User: The target is an OTU domain-containing protein from Macrosiphini.

Target sequence: MPKKSKPLTTPKKLIDVLGDGNCWYRCISLWINGSEEHHELVRLKLYQFFMTDNRVRAYVGDIDSYLDINPLNVIGTWATDVEIFATALMLNTNIYIYSDYHKSWQLFGKNGNYKDGVRVNENCLYMCHINRNHYSVVADVNDK

Starting nanobody, numbered sequentially along the chain: EVQLVESGGGLVQAGGSLRLSCVASGITISKFLMAWYRQPPGNERDWVATILRSATEYADSVKGRFTVSRDNAKNTLYLQMNSLEPEDTATYYCWDSYKRIWGQGTLVTVSS

The predicted pose of the binder on its target:
């Protein structure tokens, strides 16, 4: 985890997880449980939250139509920005994602807000989005 | 066609046990979230238990007494109900989250 007072620069150290379509949930499990092995429980809890939270409903609109295309309730389904949005709400924490495509940090806020280009380091969750298809945990960032 | 068929309900004395089964056809249950619900007489359906692969969650009222499991080879979901109480009297339904299909239900009556 990058130290709170350190500038939020490019990722230096990543902790990778299995790239099997569950990688978002494995990253969250690694953050909150210390191991990627509980990723099925993370997915289960996110689904329950997804189906009951009014902010998620407001964001998504027609939940059933969304799930027909993006069935997060099925093992192996890749997370989209919708699941990331819902995860930040569920955990009540900010989630920062470094995109290696955009070369920038993106914030998914605990209050449902989004911001691109963020440079503030804080005590929260940090991920790296690699090749637009994989997530890893950011354990440290570069000094500059 | 997707079908879910519950069985194993019946009359049981308080403190007893029952094992409910839900046989699925037309879908393979191993990869997606499945759940048990129950509908007490004259009431709405209440969530009981959820399973996703090996992960499980339970309603507080049944935690420690009920166990959800599945047998992928038989494409069957189970609910083991122990230490049954009269308040557990309900029609129990199996639910598939993927196609959002309900079974027909199986009645459990717990006598005091």
């Amino acid at each position: 985890m990058p130290k709170k007072s350190k500038p939020l620069t490019t990722p230096k150290k990543l902790i990778d997880v299995l790239g099997d379509g569950n990688c978002w949930y494995r990253c969250i499990s690694l953050w909150i449980n210390g191991s990627e092995e509980h990723h099925e429980l993370v997915r289960l809890k996110l689904y329950q939250f997804f189906m009951t939270d009014n902010r998620v409903r407001a964001y998504v609109g027609d939940i059933d139509s969304y799930l027909d295309i993006n069935p997060l309730n099925v093992i192996g389904t890749w997370a989209t920005d919708v699941e990331i949005f819902a995860t930040a709400l569920m955990l009540n924490t900010n989630i920062y994602i470094y995109s290696d495509y955009h070369k920038s940090w993106q914030l998914f806020g605990k209050n449902g807000n989004y911001k691109d280009g963020v440079r503030v380091n804080e005590n929260c969750l940090y991920m790296c989005h690699i090749n637009r298809n994989h997530y890893s945990v950011v354990a440290d960032v570069n000094d500059k | 066609e997707v079908q879910l068929v519950e069985s194993g309900g019946g009359l049981v004395q308080a403190g007893g046990s029952l094992r409910l089964s839900c046989v699925a056809s037309g879908i393979t249950i191993s990869k997606f979230l499945m759940a048990w619900y129950r509908q007490p007489p004259g009431n709405e359906r209440d969530w009981v238990a959820t399973i996703l692969r090996s992960a499980t969650e339970y309603a507080d009222s049944v935690k420690g007494r009920f166990t959800v499991s599945r047998d992928n080879a038989k494409n069957t979901l189970y609910l083991q109900m122990n230490s049954l109480e009269p308040e557990d009297t309900a029609t129990y339904y199996c639910w598939d989250s993927y196609k959002r299909i309900w079974g027909q239900g199986t009645l459990v009556t717990v006598s005091s």

Expert: All the structures and binding outcomes here are predictions from modeled target and binder complexes, not measurements.

User: What does the binder substitution R100K do in the first round?

Expert: It is superior to the starting design by the score and becomes the running best. In CDR3, Arg100 packs against the target's Asp64 and forms salt bridges with Asp64 and Asp68. Lysine keeps the packing and only the Asp68 bridge. A positive charge suits this acidic patch, but the contacts don't explain lysine's advantage.

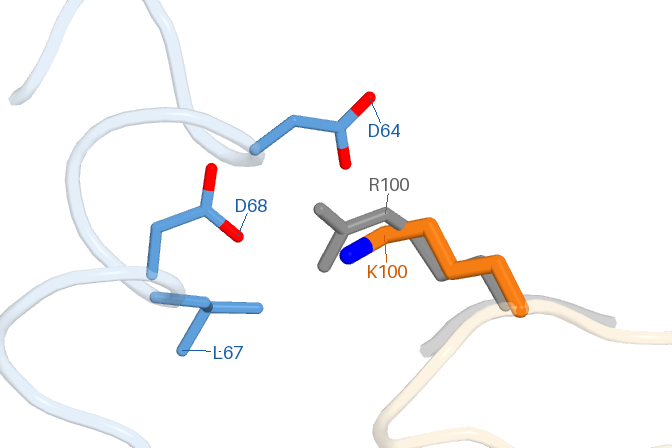
R100K beside target residues Asp64, Leu67 and Asp68, with the old side chain gray, the new one orange and the target's residues blue. The close-ups each come from a single predicted structure, whose polar contacts are dashed; the text counts only contacts that most of the models share.

User: With Lys100 in place, how does L52V fare?

Expert: By the score, it is far inferior to the running best. Leu52 in CDR2 nestles against the target's Arg43, Leu44 and Ile75, while the valine variant has no reliably modeled complex. Valine is also hydrophobic, but it may be too short to fill that space.

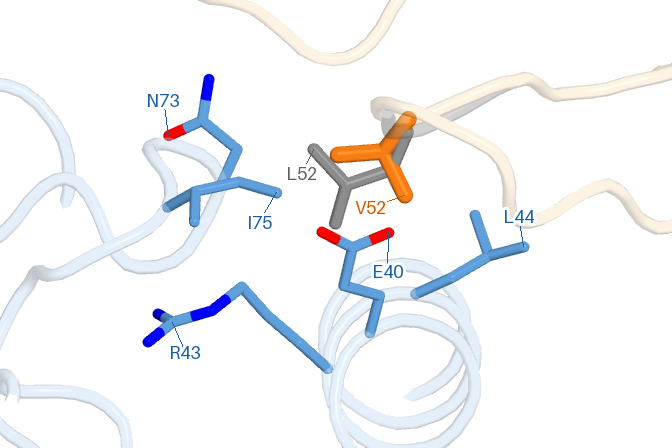
L52V with the target's Arg43, Leu44 and Ile75.

User: What about Y98Q in CDR3?

Expert: This substitution is inferior by the score, so Tyr98 stays. The tyrosine rests on the target's Pro71 and Val74, whereas glutamine only grazes Asn73. The binder's Ser97 also trades its backbone hydrogen bond to Asn73 for packing. Losing both that bond and the nonpolar contact probably accounts for the drop.

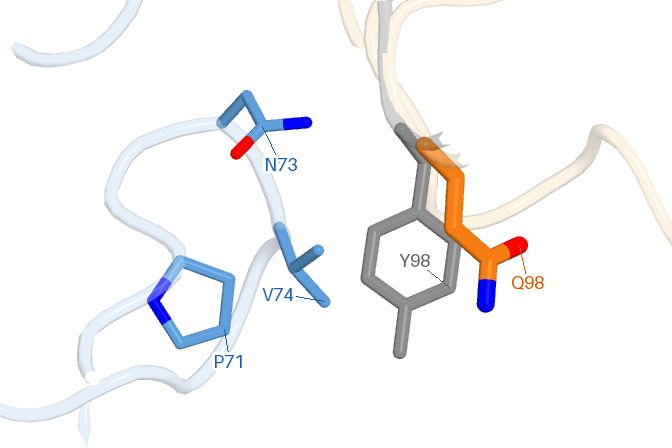
Y98Q with the target's Pro71, Asn73 and Val74.

User: And L33F in CDR1?

Expert: The score rates it far inferior, and no dependable pose emerges. Leu33 packs against the target's Tyr47 and makes a backbone-to-backbone hydrogen bond with Asn73. A bulkier, rigid ring may not fit without pushing those backbones apart.

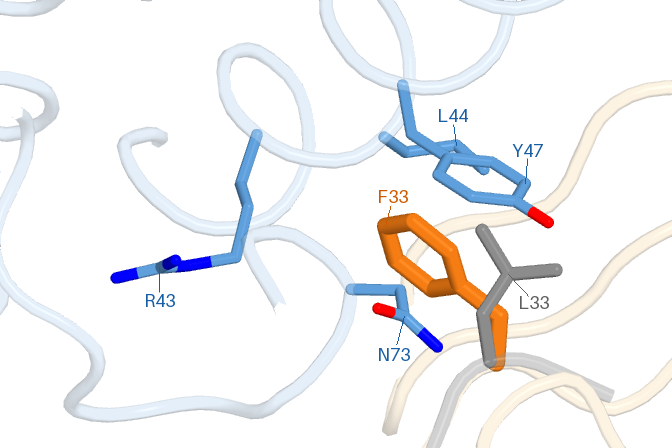
L33F with the target's Leu44, Tyr47 and Asn73.

User: How does T50M in CDR2 compare?

Expert: It is about level with the running best by the score and is not kept. Thr50 touches the target's Leu44. The longer methionine reaches Gln48 as well, and the binder's Ala55 gains contact with Leu44, but the extra packing brings no predicted benefit.

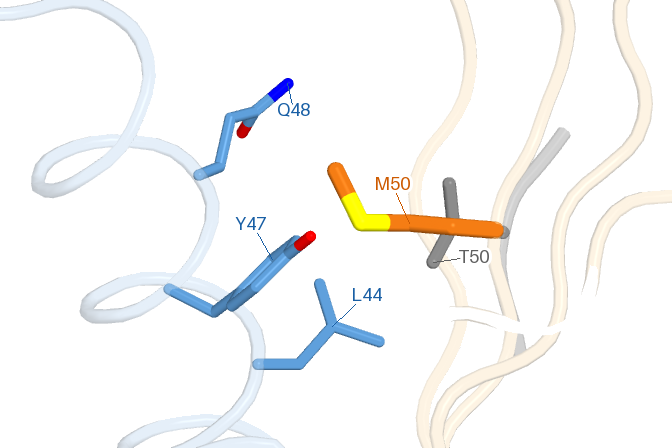
T50M with the target's Leu44, Tyr47 and Gln48.

User: What happens with T50A?

Expert: The score is again essentially unchanged, and Thr50 remains. Alanine only brushes the target's Leu44 and Gln48, while the binder's Trp47 now packs against Gln48. With both larger and smaller side chains tolerated, position 50 seems to contribute little.

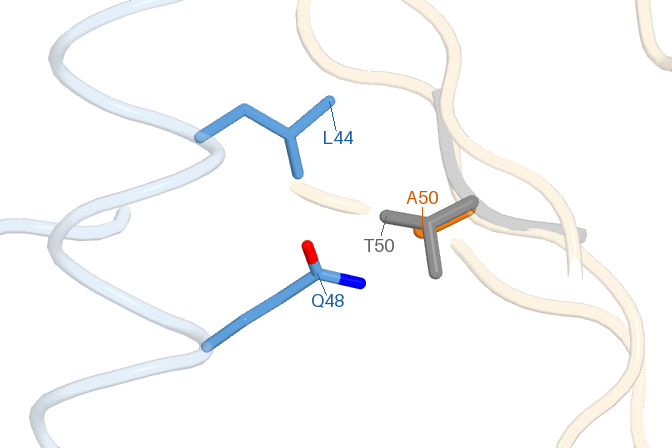
T50A with the target's Leu44 and Gln48.

User: What comes of S54V, also in CDR2?

Expert: The result is far inferior by the score. Ser54 hydrogen-bonds to the target's Glu40 through both its backbone and its hydroxyl. Valine keeps only the backbone bond, and new packing between the binder's Glu57 and the target's Gln48 does not compensate. Placing methyl groups where a carboxylate had a hydrogen-bond donor is probably costly.

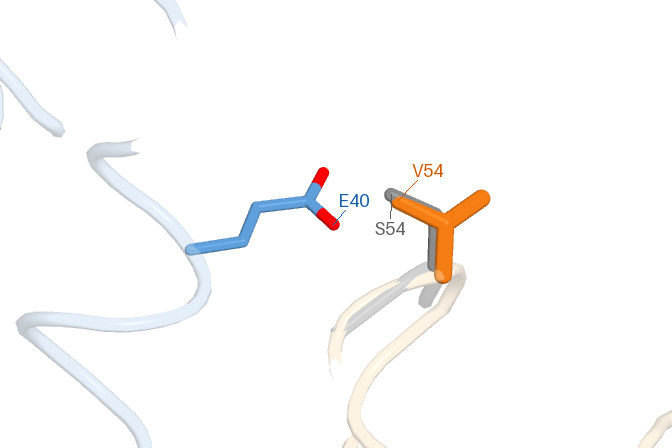
S54V with the target's Glu40.

User: And R53G, next door?

Expert: That design is superior by the score and takes over as the running best. Arg53 packs against the target's Glu40 and Ile75 and forms a salt bridge with Glu40, while glycine hardly meets either. The lost contacts don't explain the gain. Glycine might let CDR2 adopt a more comfortable turn.

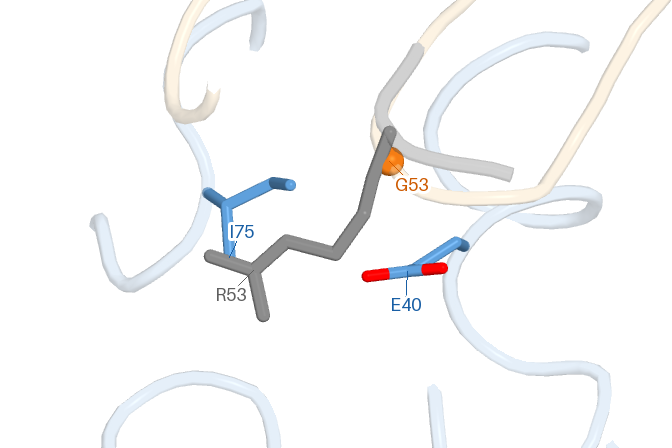
R53G with the target's Glu40 and Ile75.

User: Now carrying Lys100 and Gly53, what does L52Q do?

Expert: It proves far inferior by the score, with no trustworthy binding pose. Leucine's packing against the target's Arg43, Leu44 and Ile75 is again at stake. Glutamine is long enough but polar, and valine is nonpolar but short, so this site appears to need both reach and hydrophobicity.

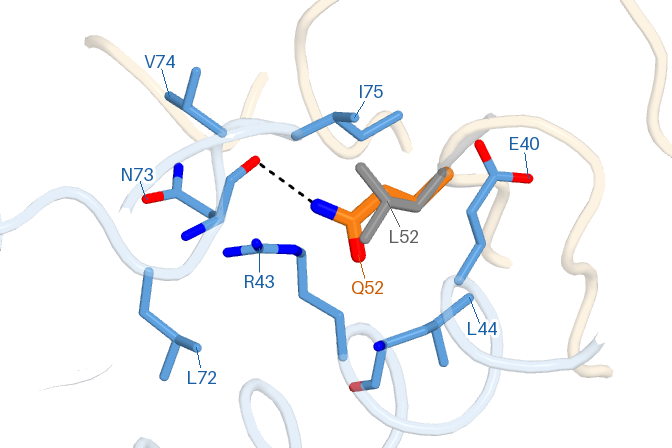
L52Q with the target's Arg43, Leu44 and Ile75.

User: How about S97D in CDR3?

Expert: By the score it is inferior, so it is dropped. Ser97 makes backbone and side-chain hydrogen bonds to the target's Asn73. Aspartate bonds to Asn73 and Tyr47 and packs on Tyr47, but loses the backbone bond. Elsewhere, the binder's Leu33 gains contact with the target's Leu44, and Glu57 bonds to Gln48. The added contacts may not repay disturbing serine's close fit.

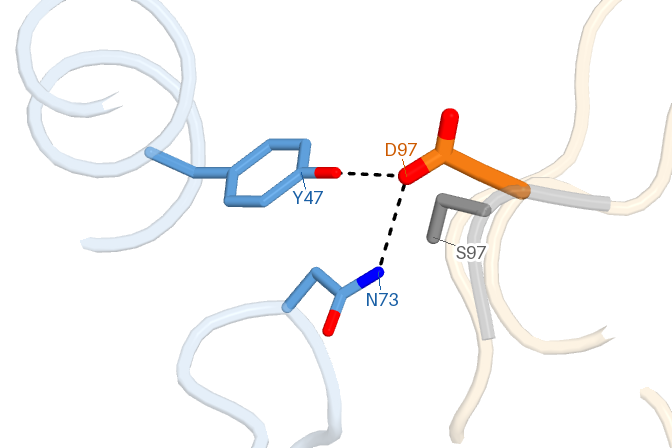
S97D with the target's Tyr47 and Asn73.

User: And S97I?

Expert: Isoleucine is far inferior by the score, and the complex cannot be modeled with confidence. It is bulkier than serine and has no hydroxyl to offer the target's Asn73. Together with the aspartate result, this suggests a spot suited to a small, neutral, polar residue.

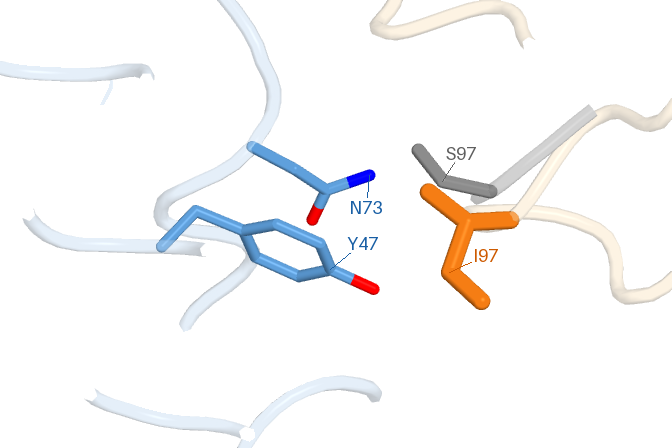
S97I with the target's Tyr47 and Asn73.

User: What does F32N do in CDR1?

Expert: It comes out superior by the score, and Asn32 joins the running best. Phe32 packs against the target's Val74, whereas asparagine only skims Asn73 and Val74. Its binder neighbors gain packing, however: Lys31 against Ile75, and Leu33 against Leu44 and Asn73. Removing the ring may let CDR1 settle closer to the target.

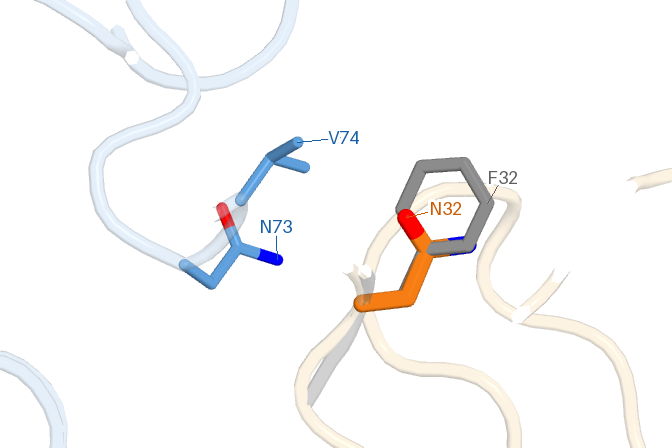
F32N with the target's Asn73 and Val74.

User: On that design, how does T56W in CDR2 fare?

Expert: The score shows no real difference, and Thr56 stays. Threonine scarcely reaches the target's Leu44, and even tryptophan only grazes Leu41 and Leu44. The binder's Ser97 gains packing on Asn73, while Glu57 loses it on Leu44. Position 56 probably lies too near the rim for bulk to matter.

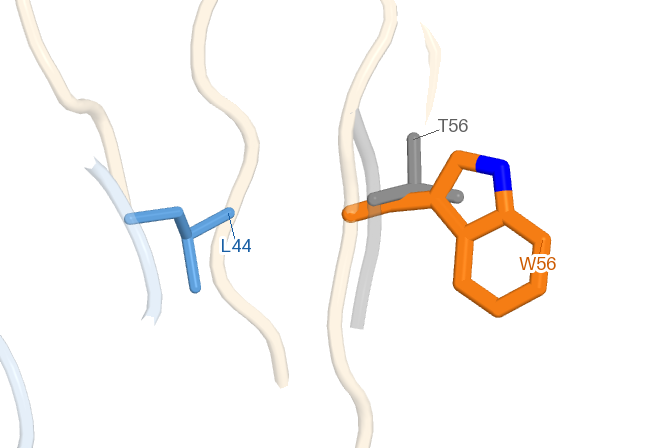
T56W with the target's Leu44.

User: What about Y98K?

Expert: It is comparable to the running best by the score and is not carried forward. Lysine gives up tyrosine's contact with the target's Pro71 but still lies against Val74, and the binder's Ser97 adds packing on Asn73. Unlike the earlier glutamine, it preserves both the Val74 contact and Ser97's backbone bond, which may matter more than an aromatic ring.

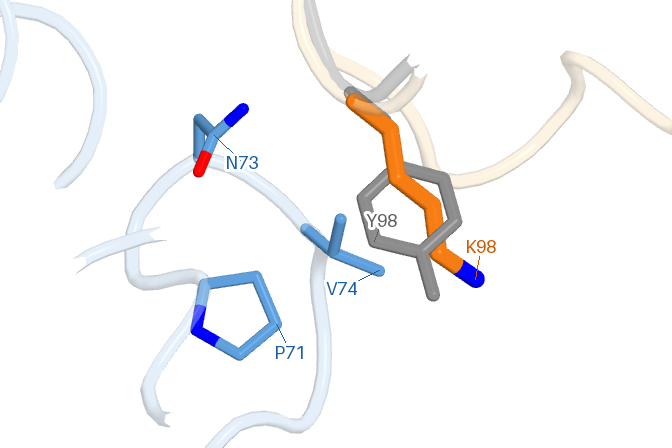
Y98K with the target's Pro71, Asn73 and Val74.

User: And E57Q in CDR2?

Expert: Neither superior nor inferior by the score, it leaves Glu57 in place. Glutamate packs against the target's Leu44 and Lys45 and forms a salt bridge with Lys45. Glutamine keeps the Leu44 contact and hydrogen-bonds to Gln48 instead, so one polar interaction seems able to replace the other.

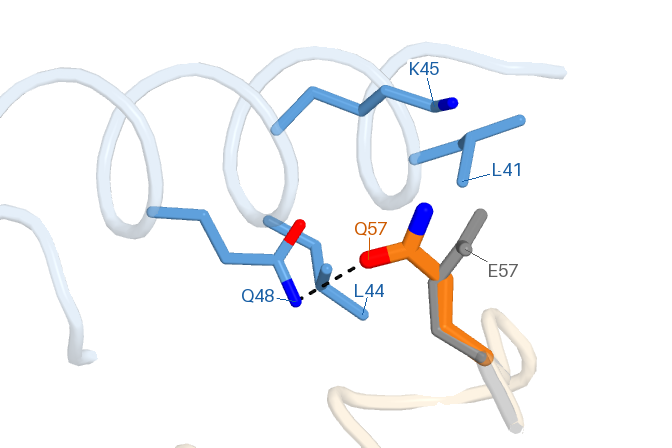
E57Q with the target's Leu44, Lys45 and Gln48.

User: Which design is best overall?

Expert: The one combining R100K, R53G and F32N. It is far superior to the starting nanobody by the score, and its interface is predicted with confidence.

Its sequence is: EVQLVESGGGLVQAGGSLRLSCVASGITISKNLMAWYRQPPGNERDWVATILGSATEYADSVKGRFTVSRDNAKNTLYLQMNSLEPEDTATYYCWDSYKKIWGQGTLVTVSS

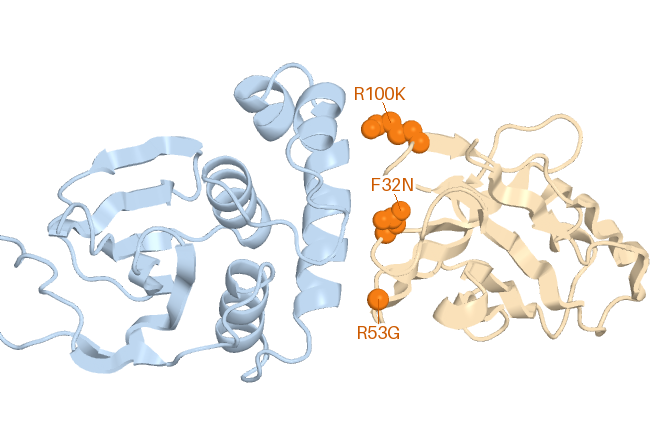
The whole final complex, with the target pale blue, the binder pale orange and the side chains that differ from the start as orange spheres.

User: What does this target want from a binder?

Expert: The predictions favor two leucines on the nonpolar surface between a target helix and a neighboring loop: binder Leu52 against Arg43, Leu44 and Ile75, and Leu33 against Leu44, Tyr47 and Asn73. The backbones of binder Lys31 and Leu33 pair with that loop at Ile75 and Asn73. Small hydroxyl side chains supply hydrogen bonds, from binder Ser54 to the target's Glu40 and from Ser97 to Asn73.

Around that core, the models favor lysine at binder position 100 near the target's Asp64 and Asp68, a side chain at 98 that reaches Val74, and the smaller glycine at 53 and asparagine at 32. Positions 50, 56 and 57 tolerate the substitutions tried, without gain. The predictions argue against shortening Leu52 or making it polar, putting a ring at 33, replacing either serine with a branched hydrophobic residue, or placing aspartate at 97 or glutamine at 98.